Biochemist: Which surface does this antibody Fv cover on its target, a conserved prokaryal protein from Sulfolobus acidocaldarius? Numbering runs sequentially along each chain, without an antibody scheme.

The target is: MAQLEAKEIEILRLLSTLYKQLHKEATRELGNELLPLDVGILNAISKGVNSPVKLAHTFGVSKSAITYAVDRLERRGYVLRVRSERDRRAITLQITDQGKQLLKRIEELYVTLVRRKLSVLSEEELNTLLSISTKLVERNKLTPVED

The starting Fv is: VH: QVQLVQSGAEVKKPGASVKVSCKASGYTFTDDYLSWVRQAPGQGLEWMGVINYNGATIYAQKLQGRVTMTTDTSTSTAYMELRSLRSDDTAVYYCARWEGDDLDVWGQGTTVTVSS VL: DIQMTQSPSSLSASVGDRVTITCRASEDISDFLSWYQQKPGKAPKLLIYAGSSLATGVPSRFSGSGSGTDFTLTISSLQPEDFATYYCQQAYNGYTFGQGTKLEIK

Here is the predicted structure of the unmutated complex.
């Protein structure tokens, strides 16, 4: 029992380590401009999730955490707020052209980093990893959490 | 007291570019966004884009790739450049101050005529 | 893109009449809607913002109502100076104008 569980636990730990390495490298390449949550929020805004209330719900975080993230995005020119604080009514968020360009740059960065990380594998190893990963994703498919 | 004063009328040939200026006075230029709106003869208003105090923009999809909006904070002046002009770009071009969710102050308009 | 549809495209009314112009959005825009008045040869002028708030210096005979997809501009007692074209604009996602409503005074 302990030896069998150790193998599965080791695989999980290694996958988690790999993901964290990729994320750390991506954050460093962005020059620490934005937090990971900020990038996720920007991407969600680009896809039509455009109010602080909807964003808080989508990411499972407080409205104040969304406010901080939106403030950072706006100061850097990646989103615009529609509505002044004078009215104190609902606010909607719109992604700027600069924000869209940032998301495109981030996508290209992740492709580059993933390629670099996987370059230590032979072609056969890469094909095997793809096959195993596909099997895992297809046979353990989870229903998306809906709110 | 708040004013937006635009540059004068322009006559251009197809394929050329036009750059319209919009000088602001009576408020702190860096506090608000500026939009550009055009109106072809006998037609309704068409929103062209907005620029914020950091120079970030949202352009109307139809104009993406042909329009550039900039600001010069030292002169409190916004600029709109439209390239590769066509005859259907003939219009009156307005700048307007975007405060919150509305366009509360408008320039006098700049007529741009594109004809061969 | 959010489409804004105004009704009617034009209308004629007499001084003193109550006039109603409608604007429908293709999707829910909450109250991110403004109304503008434009007289021939002039720049547009803001009348109503946030669906129902009267802009500074606009006569109280103008009012706005609605939320979501259906919005109304009302002139309670039409005056001769109200001859103009009226536009709605959404700012919820993008910044689309309606096609306009021309008001003619009989």
């Amino acid at each position: 029992m302990a030896q069998l569980e150790a193998k599965e636990i080791e695989i999980l730990r290694l996958l988690s380590t790999l993901y964290k390495q990729l994320h750390k490298e991506a954050t460093r390449e962005l020059g620490n401009e934005l937090l990971p949550l900020d990038v996720g929020i920007l991407n969600a805004i680009s896809k039509g999730v455009n109010s602080p209330v909807k964003l808080a719900h989508t990411f499972g975080v407080s409205k104040s955490a969304i406010t901080y993230a939106v403030d950072r995005l706006e100061r850097r020119g990646y989103v615009l707020r529609v509505r002044s604080e004078r009215d104190r009514r609902a606010i909607t968020l719109q992604i700027t052209d600069q924000g869209k360009q940032l998301l495109k740059r981030i996508e290209e960065l992740y492709v580059t980093l993933v390629r670099r990380k996987l370059s230590v594998l032979s072609e056969e190893e890469l094909n095997t990893l793809l096959s195993i990963s596909t099997k895992l994703v297809e046979r353990n498919k989870l229903t998306p959490v809906e709110d | 007291q708040v004013q937006l004063v635009q540059s004068g009328a322009e006559v251009k040939k197809p394929g050329a570019s036009v750059k319209v200026s919009c000088k602001a006075s009576g408020y702190t230029f860096t506090d608000d966004y500026l939009s550009w709106v055009r109106q072809a003869p006998g037609q309704g208003l068409e929103w062209m884009g907005v620029i914020n105090y950091n120079g970030a923009t949202i352009y109307a999809q139809k104009l993406q790739g042909r329009v550039t909006m900039t600001t010069d904070t030292s002169t409190s002046t916004a600029y709109m450049e439209l390239r590769s002009l066509r005859s259907d770009d003939t219009a009156v071009y307005y700048c307007a101050r975007w405060e919150g969710d509305d366009l509360d102050v408008w320039g006098q308009g700049t007529t741009v005529t594109v004809s061969s | 893109d959010i489409q804004m549809t105004q009704s009617p495209s034009s209308l004629s009314a007499s001084v003193g009449d109550r006039v109603t112009i409608t604007c429908r959005a293709s999707e829910d825009i909450s109250d991110f809607l403004s109304w503008y008045q434009q007289k021939p040869g002039k720049a547009p002028k803001l009348l109503i913002y946030a669906g129902s708030s009267l802009a500074t210096g606009v006569p109280s005979r103008f009012s706005g109502s609605g939320s979501g997809t259906d919005f109304t501009l009302t002139i309670s007692s039409l005056q001769p100076e109200d001859f103009a074209t009226y536009y709605c604009q959404q700012a919820y996602n993008g910044y689309t104008f309606g096609q306009g409503t021309k008001l003619e005074i009989k």

Structural biologist: It covers the target's strands around Leu80, Val82, Thr92 and Gln94, with the adjoining loops and helices. VH lies over the target's Leu80 and Asp97, and VL over its Val82, Gln94 and Asn50. The structures and all effects on binding come from a computational model's assessment of the interface, not from measurement.

Biochemist: What does VL p.Asp31Ala, in CDR-L1, do?

Structural biologist: It comes out far behind in the prediction. VL Asp31 has no consistent target contact in the starting model, and the mutant cannot be placed reliably, so the contacts do not explain the cost of removing this carboxylate. The starting design remains the parent sequence.

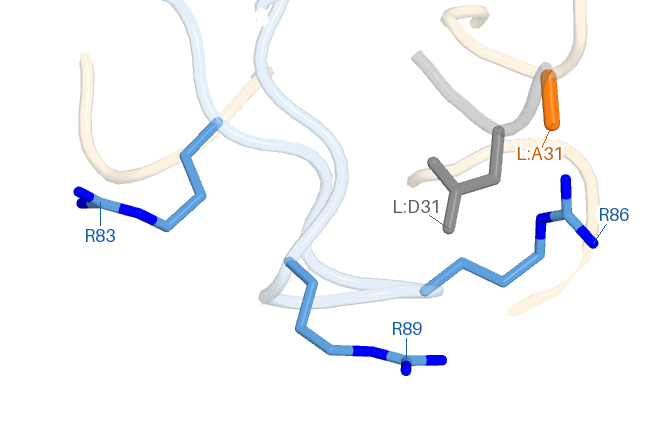
VL p.Asp31Ala is shown near target Arg83, Arg86 and Arg89, with the old side chain gray, the new one orange and target residues blue. Here and below, any dashes link polar atoms that lie close in one sampled model; some don't hold up in repeat predictions, and the text doesn't count them.

Biochemist: How about VH p.Ile58Val with VL p.Phe32Lys + p.Ala91Gln + p.Tyr95Thr?

Structural biologist: They are predicted to impair binding severely and are dropped. In the parent sequence, VH Ile58 rests against target Leu80, Ile95 and Thr96, while VL Phe32 covers a patch including target Val82 and Ile91. VL Tyr95 and the backbone of VL Ala91 meet target Gln94. Losing two rings and shortening the isoleucine plausibly strips away nonpolar packing, but the mutant's placement is uncertain and no single edit can be blamed.

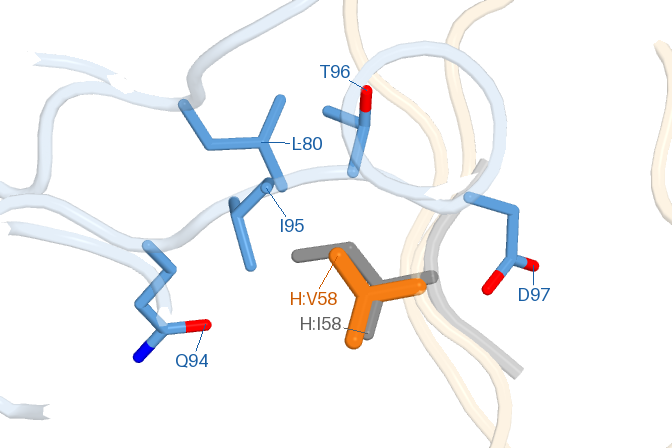
VH p.Ile58Val is shown with target Leu80, Ile95 and Thr96.

Biochemist: And VL p.Tyr49His, in the framework beside CDR-L2?

Structural biologist: The modelled interface improves. The tyrosine has no stable partner, whereas the histidine lies against target Glu85, and VL Phe32 gains contact with target Ser84. A smaller polar ring may fit better beside that acidic loop residue. This mutant becomes the parent sequence.

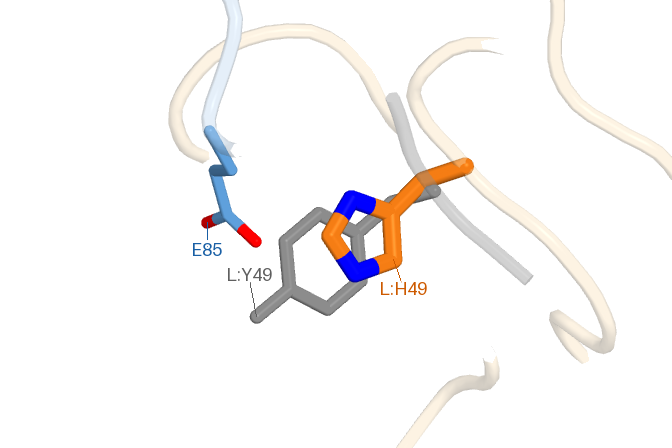
VL p.Tyr49His is shown beside target Glu85.

Biochemist: What happens with VH p.Tyr59Trp + p.Gly100Pro and VL p.Ser52Asp + p.Gly94Asn?

Structural biologist: The predicted effect is strongly negative, so none is kept. Beforehand, the backbones of VH Tyr59 and VL Gly94 hydrogen-bond to target Asp97 and Gln94, respectively. VL Ser52 bonds to target Arg86, and VH Gly100 grazes target Val82 and Arg83. No dependable arrangement emerges for the mutant. Replacing two glycines could restrict the shapes open to CDR-H3 and CDR-L3, though the edits cannot be separated.

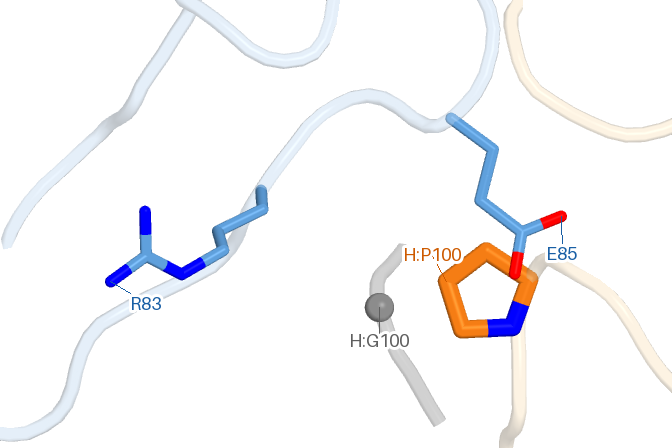
VH p.Gly100Pro is overlaid on the parent sequence's pose near target Arg83 and Glu85.

Biochemist: What of VH p.Gly55Arg with VL p.Asp31Ser + p.Phe32Tyr + p.Ser53Thr?

Structural biologist: That set is expected to hurt, and the parent sequence stands. There, VL Asp31 now hydrogen-bonds to target Ser84 and forms a salt bridge with target Arg86. Serine would give up that charge pairing, while tyrosine would add a hydroxyl to the ring covering target Val82 and Ile91. VH Gly55 and VL Ser53 only skim the target. The CDR-L1 changes are plausible causes, but the mutant's own contacts are unresolved.

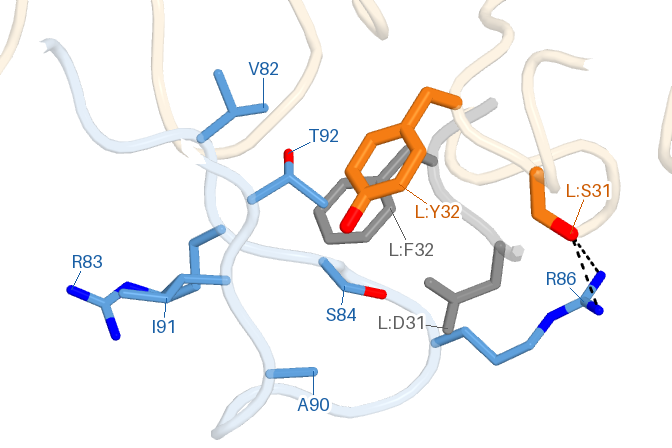
VL p.Asp31Ser + p.Phe32Tyr is shown with target Val82, Ser84, Arg86 and Ile91.

Biochemist: How does VL p.Ala91Pro, in CDR-L3, fare?

Structural biologist: It comes out ahead in the prediction and is carried forward. Proline preserves the backbone hydrogen bond to target Gln94 and adds packing against target Val82. Its nonpolar ring probably suits that valine, and it may also steady the loop.

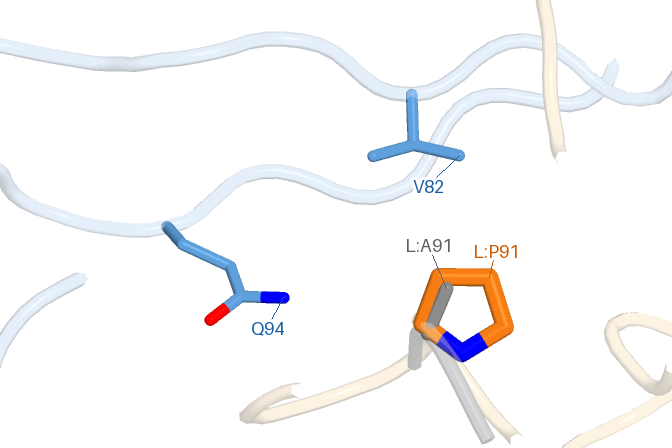
VL p.Ala91Pro is shown with target Val82 and Gln94.

Biochemist: And VL p.Asn93Gly + p.Tyr95Lys, in the same loop?

Structural biologist: The modelled interface deteriorates sharply, and both edits are discarded. VL Asn93 only brushes target Asn50 and Gln94, but VL Tyr95 leans on that glutamine. Lysine replaces a broad ring with a flexible, charged chain, and glycine may loosen the loop. Either could matter, and the model offers no trustworthy complex to inspect.

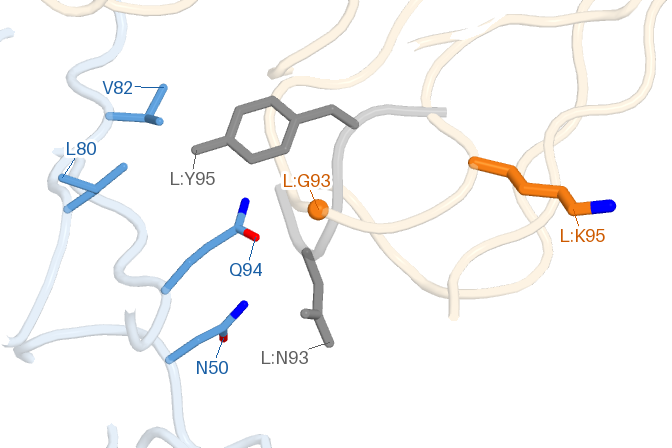
VL p.Asn93Gly + p.Tyr95Lys is overlaid on the parent sequence's pose near target Asn50, Leu80, Val82 and Gln94.

Biochemist: What does VH p.Leu34Met do in CDR-H1?

Structural biologist: The predicted effect is about neutral. Neither hydrophobic side chain makes a lasting contact with the target, which fits that result. The parent sequence keeps leucine.

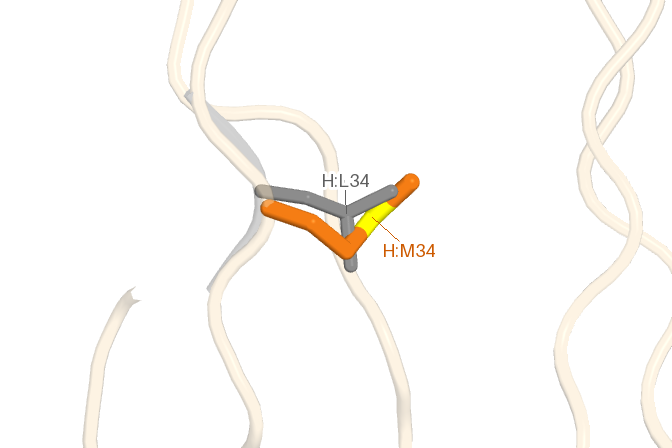
VH p.Leu34Met is shown with no target residue close enough to draw.

Biochemist: How about VH p.Tyr33Phe + p.Ala56Asn with VL p.Asp31Ala + p.Phe32Tyr?

Structural biologist: This mutant falls far behind in the prediction and is set aside. VH Tyr33 hydrogen-bonds to target Glu74 and the backbone of target Arg81, and phenylalanine lacks the hydroxyl for that. VH Ala56 nestles against target Gly77 and Thr96, where asparagine might be crowded. The VL edits remove the charge paired with target Arg86 and alter the ring over target Val82. These are only candidate explanations, since the edits come together and the mutant has no clear placement.

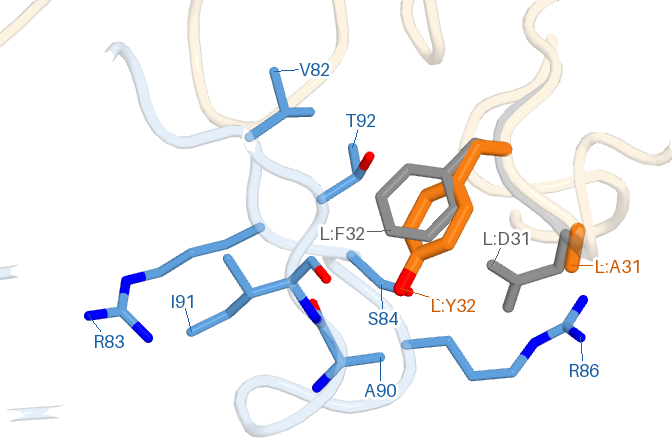
VL p.Asp31Ala + p.Phe32Tyr is overlaid on the parent sequence's pose near target Val82, Ser84, Arg86 and Ile91.

Biochemist: What follows from VL p.Tyr92Lys, in CDR-L3?

Structural biologist: It is predicted to impair binding greatly, so tyrosine stays. VL Tyr92 lies against target Asn50 and Thr92, bonding to both through its backbone and to the asparagine through its side chain. With lysine, the model finds no convincing fit. Losing the ring and hydroxyl could account for that, as could bringing a positive charge near target Lys54.

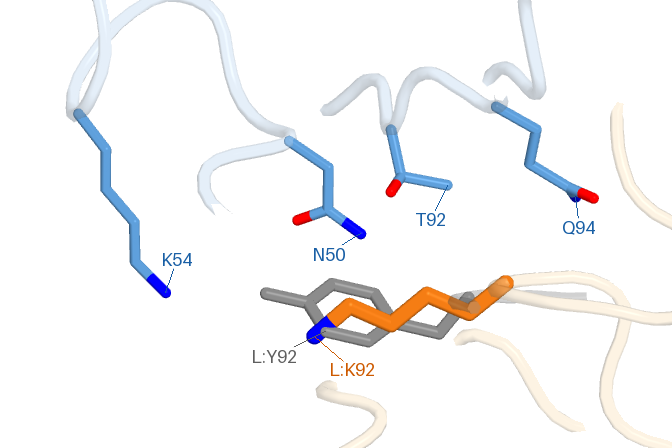
VL p.Tyr92Lys is shown with target Asn50, Lys54, Thr92 and Gln94.

Biochemist: And VL p.Tyr92Ala?

Structural biologist: That is also expected to hurt badly and is not kept. Again the complex is poorly defined. Alanine carries no charge, so repulsion cannot explain both mutants. The likelier common cause is loss of the tyrosine's packing and side-chain hydrogen bond.

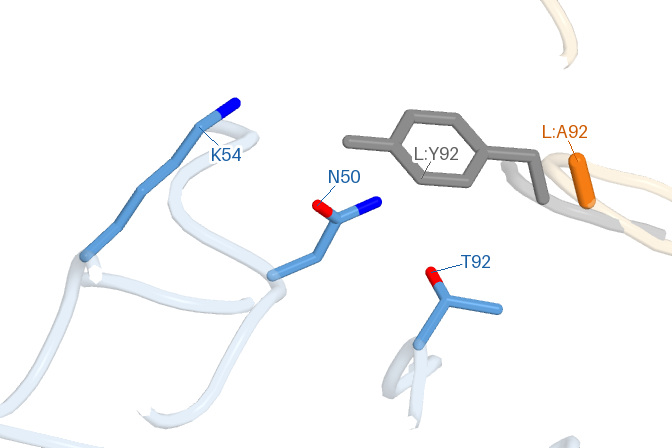
VL p.Tyr92Ala is shown with target Asn50, Lys54 and Thr92.

Biochemist: What about VH p.Trp98Ile with VL p.Tyr95Trp, in CDR-H3 and CDR-L3?

Structural biologist: The pair is predicted to improve binding and enters the parent sequence. By now VH Trp98 makes only glancing contact with target Val82, and isoleucine has no steady partner. VL Trp95 reaches that valine while retaining the packing on target Gln94, so its larger ring may cover the strands better, although neither edit is seen alone.

Elsewhere, VL Ala50 gains contact with target Arg86, and the backbone of VL Tyr92 gains a bond to target Gln94 while losing one to target Asn50. VH Asn54 loses its bond to the backbone of target Arg75, and a close approach of like charges between VH Glu99 and target Glu85 disappears.

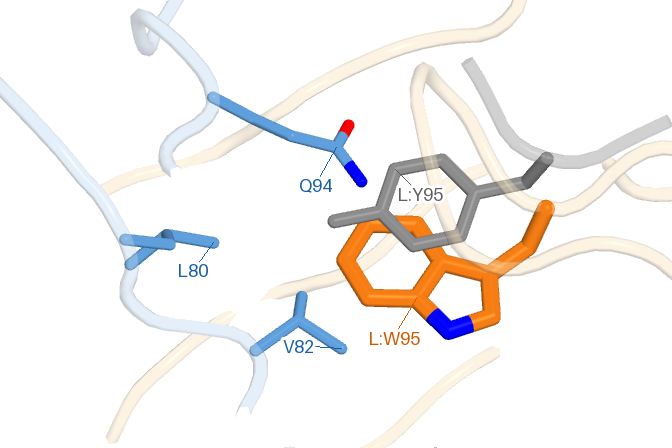
VL p.Tyr95Trp is shown with target Leu80, Val82 and Gln94.

Biochemist: How does VL p.Ser52Thr, in CDR-L2, compare?

Structural biologist: It comes out roughly level in the prediction. Both residues offer a hydroxyl and hydrogen-bond to target Arg86, so the extra methyl seems to add little. Serine stays.

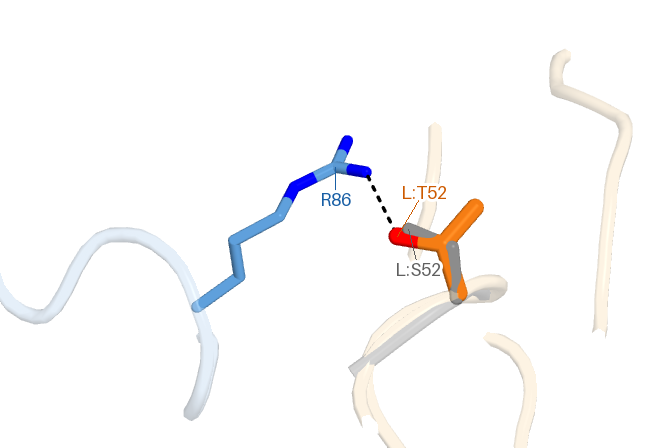
VL p.Ser52Thr is shown beside target Arg86.

Biochemist: And VH p.Glu99Asp, in CDR-H3?

Structural biologist: Predicted binding is essentially unchanged. Glutamate only just reaches target Glu85, while aspartate puts its negative charge close to it. That looks unfavorable, yet no clear penalty appears. The parent sequence retains glutamate.

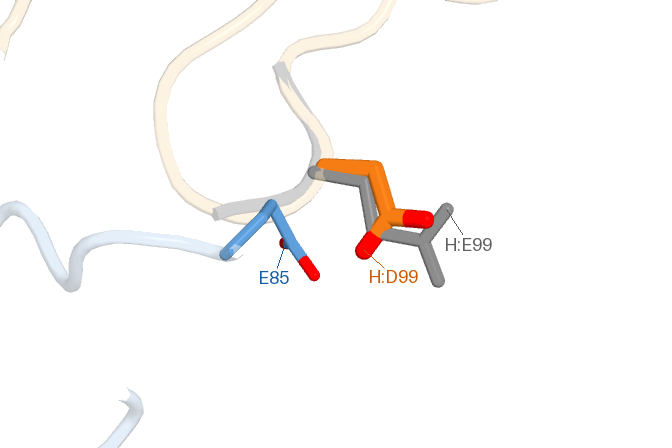
VH p.Glu99Asp is shown beside target Glu85.

Biochemist: What does VL p.Tyr92Phe + p.Gly94Leu do?

Structural biologist: The modelled interface deteriorates, and the pair is dropped. VL Phe92 still lies against target Asn50 and Thr92, but loses the hydrogen bond to the asparagine, and its backbone bonds to target Thr92 instead of Gln94. VL Leu94 keeps the backbone bond to target Gln94. The missing hydroxyl may be responsible, but so may a bulky residue replacing a loop glycine.

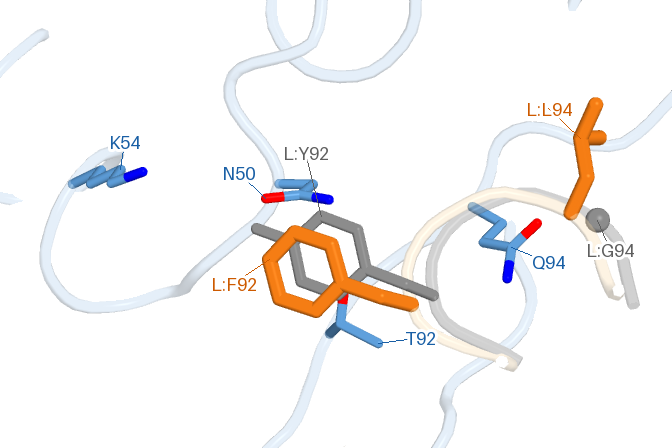
VL p.Tyr92Phe + p.Gly94Leu is shown with target Asn50, Lys54, Thr92 and Gln94.

Biochemist: How about VH p.Asp32Ser + p.Leu34Met + p.Glu99Asp with VL p.Pro91Ala?

Structural biologist: The predicted effect is positive, and all four are kept. VH positions 32 and 34 have no regular target contact before or after, and VH Asp99 sits near the like charge of target Glu85. VL Ala91 keeps its backbone bond to target Gln94 but gives up proline's contact with target Val82. Packing is also lost between VH Asn52 and target Leu80, and between VH Asp101 and target Ser84. These contacts do not explain the gain, and no one edit can take the credit.

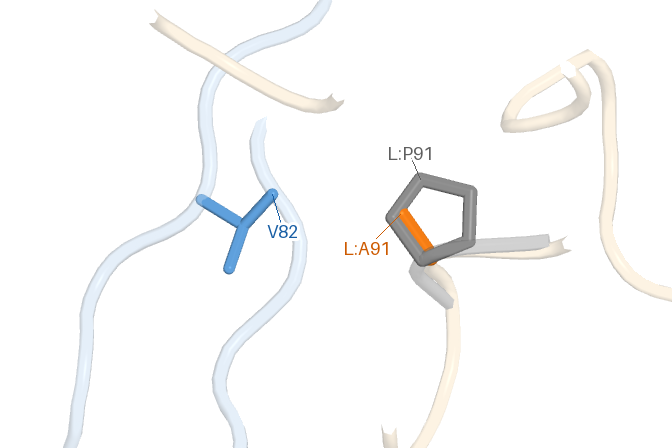
VL p.Pro91Ala is shown beside target Val82.

Biochemist: Which design is best overall?

Structural biologist: That last mutant, which is far ahead of the start in the prediction. It carries VH p.Asp32Ser + p.Leu34Met + p.Trp98Ile + p.Glu99Asp and VL p.Tyr49His + p.Tyr95Trp, with VL position 91 back at alanine. Its interface is modelled with confidence.

Its sequence is: VH: QVQLVQSGAEVKKPGASVKVSCKASGYTFTDSYMSWVRQAPGQGLEWMGVINYNGATIYAQKLQGRVTMTTDTSTSTAYMELRSLRSDDTAVYYCARIDGDDLDVWGQGTTVTVSS VL: DIQMTQSPSSLSASVGDRVTITCRASEDISDFLSWYQQKPGKAPKLLIHAGSSLATGVPSRFSGSGSGTDFTLTISSLQPEDFATYYCQQAYNGWTFGQGTKLEIK

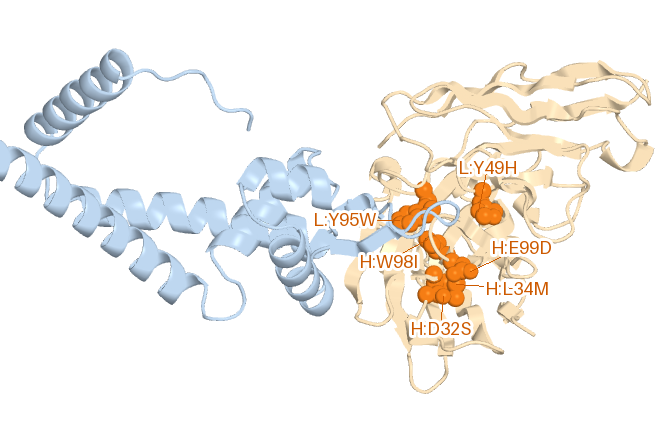
The final complex is shown with the target pale blue, the binder pale orange and side chains that differ from the start as orange spheres.

Biochemist: So what does this target want from a binder?

Structural biologist: The predictions favor aromatic cover for its strands: VL Phe32 over target Val82 and Ile91, VL Trp95 over target Val82 and Gln94, and VL Tyr92 against target Thr92 and hydrogen-bonded to target Asn50. VH Tyr33 and Ile58 cover target Leu80. Hydrogen bonds surround this packing, from VH Thr57 to target Asp97 and Gln98, and from the CDR-L3 backbone to target Gln94, with either alanine or proline at VL position 91.

At the target's Glu85 and Arg86 loop, the predictions favor VL His49 and Asp31, and accept serine or threonine at VL position 52. The clearest things to avoid are alanine at VL position 31 and lysine or alanine at VL position 92. Removing the rings at VL positions 32 and 95, or replacing VH Gly100 or VL Gly94, also looks risky, though that evidence comes only from combined edits.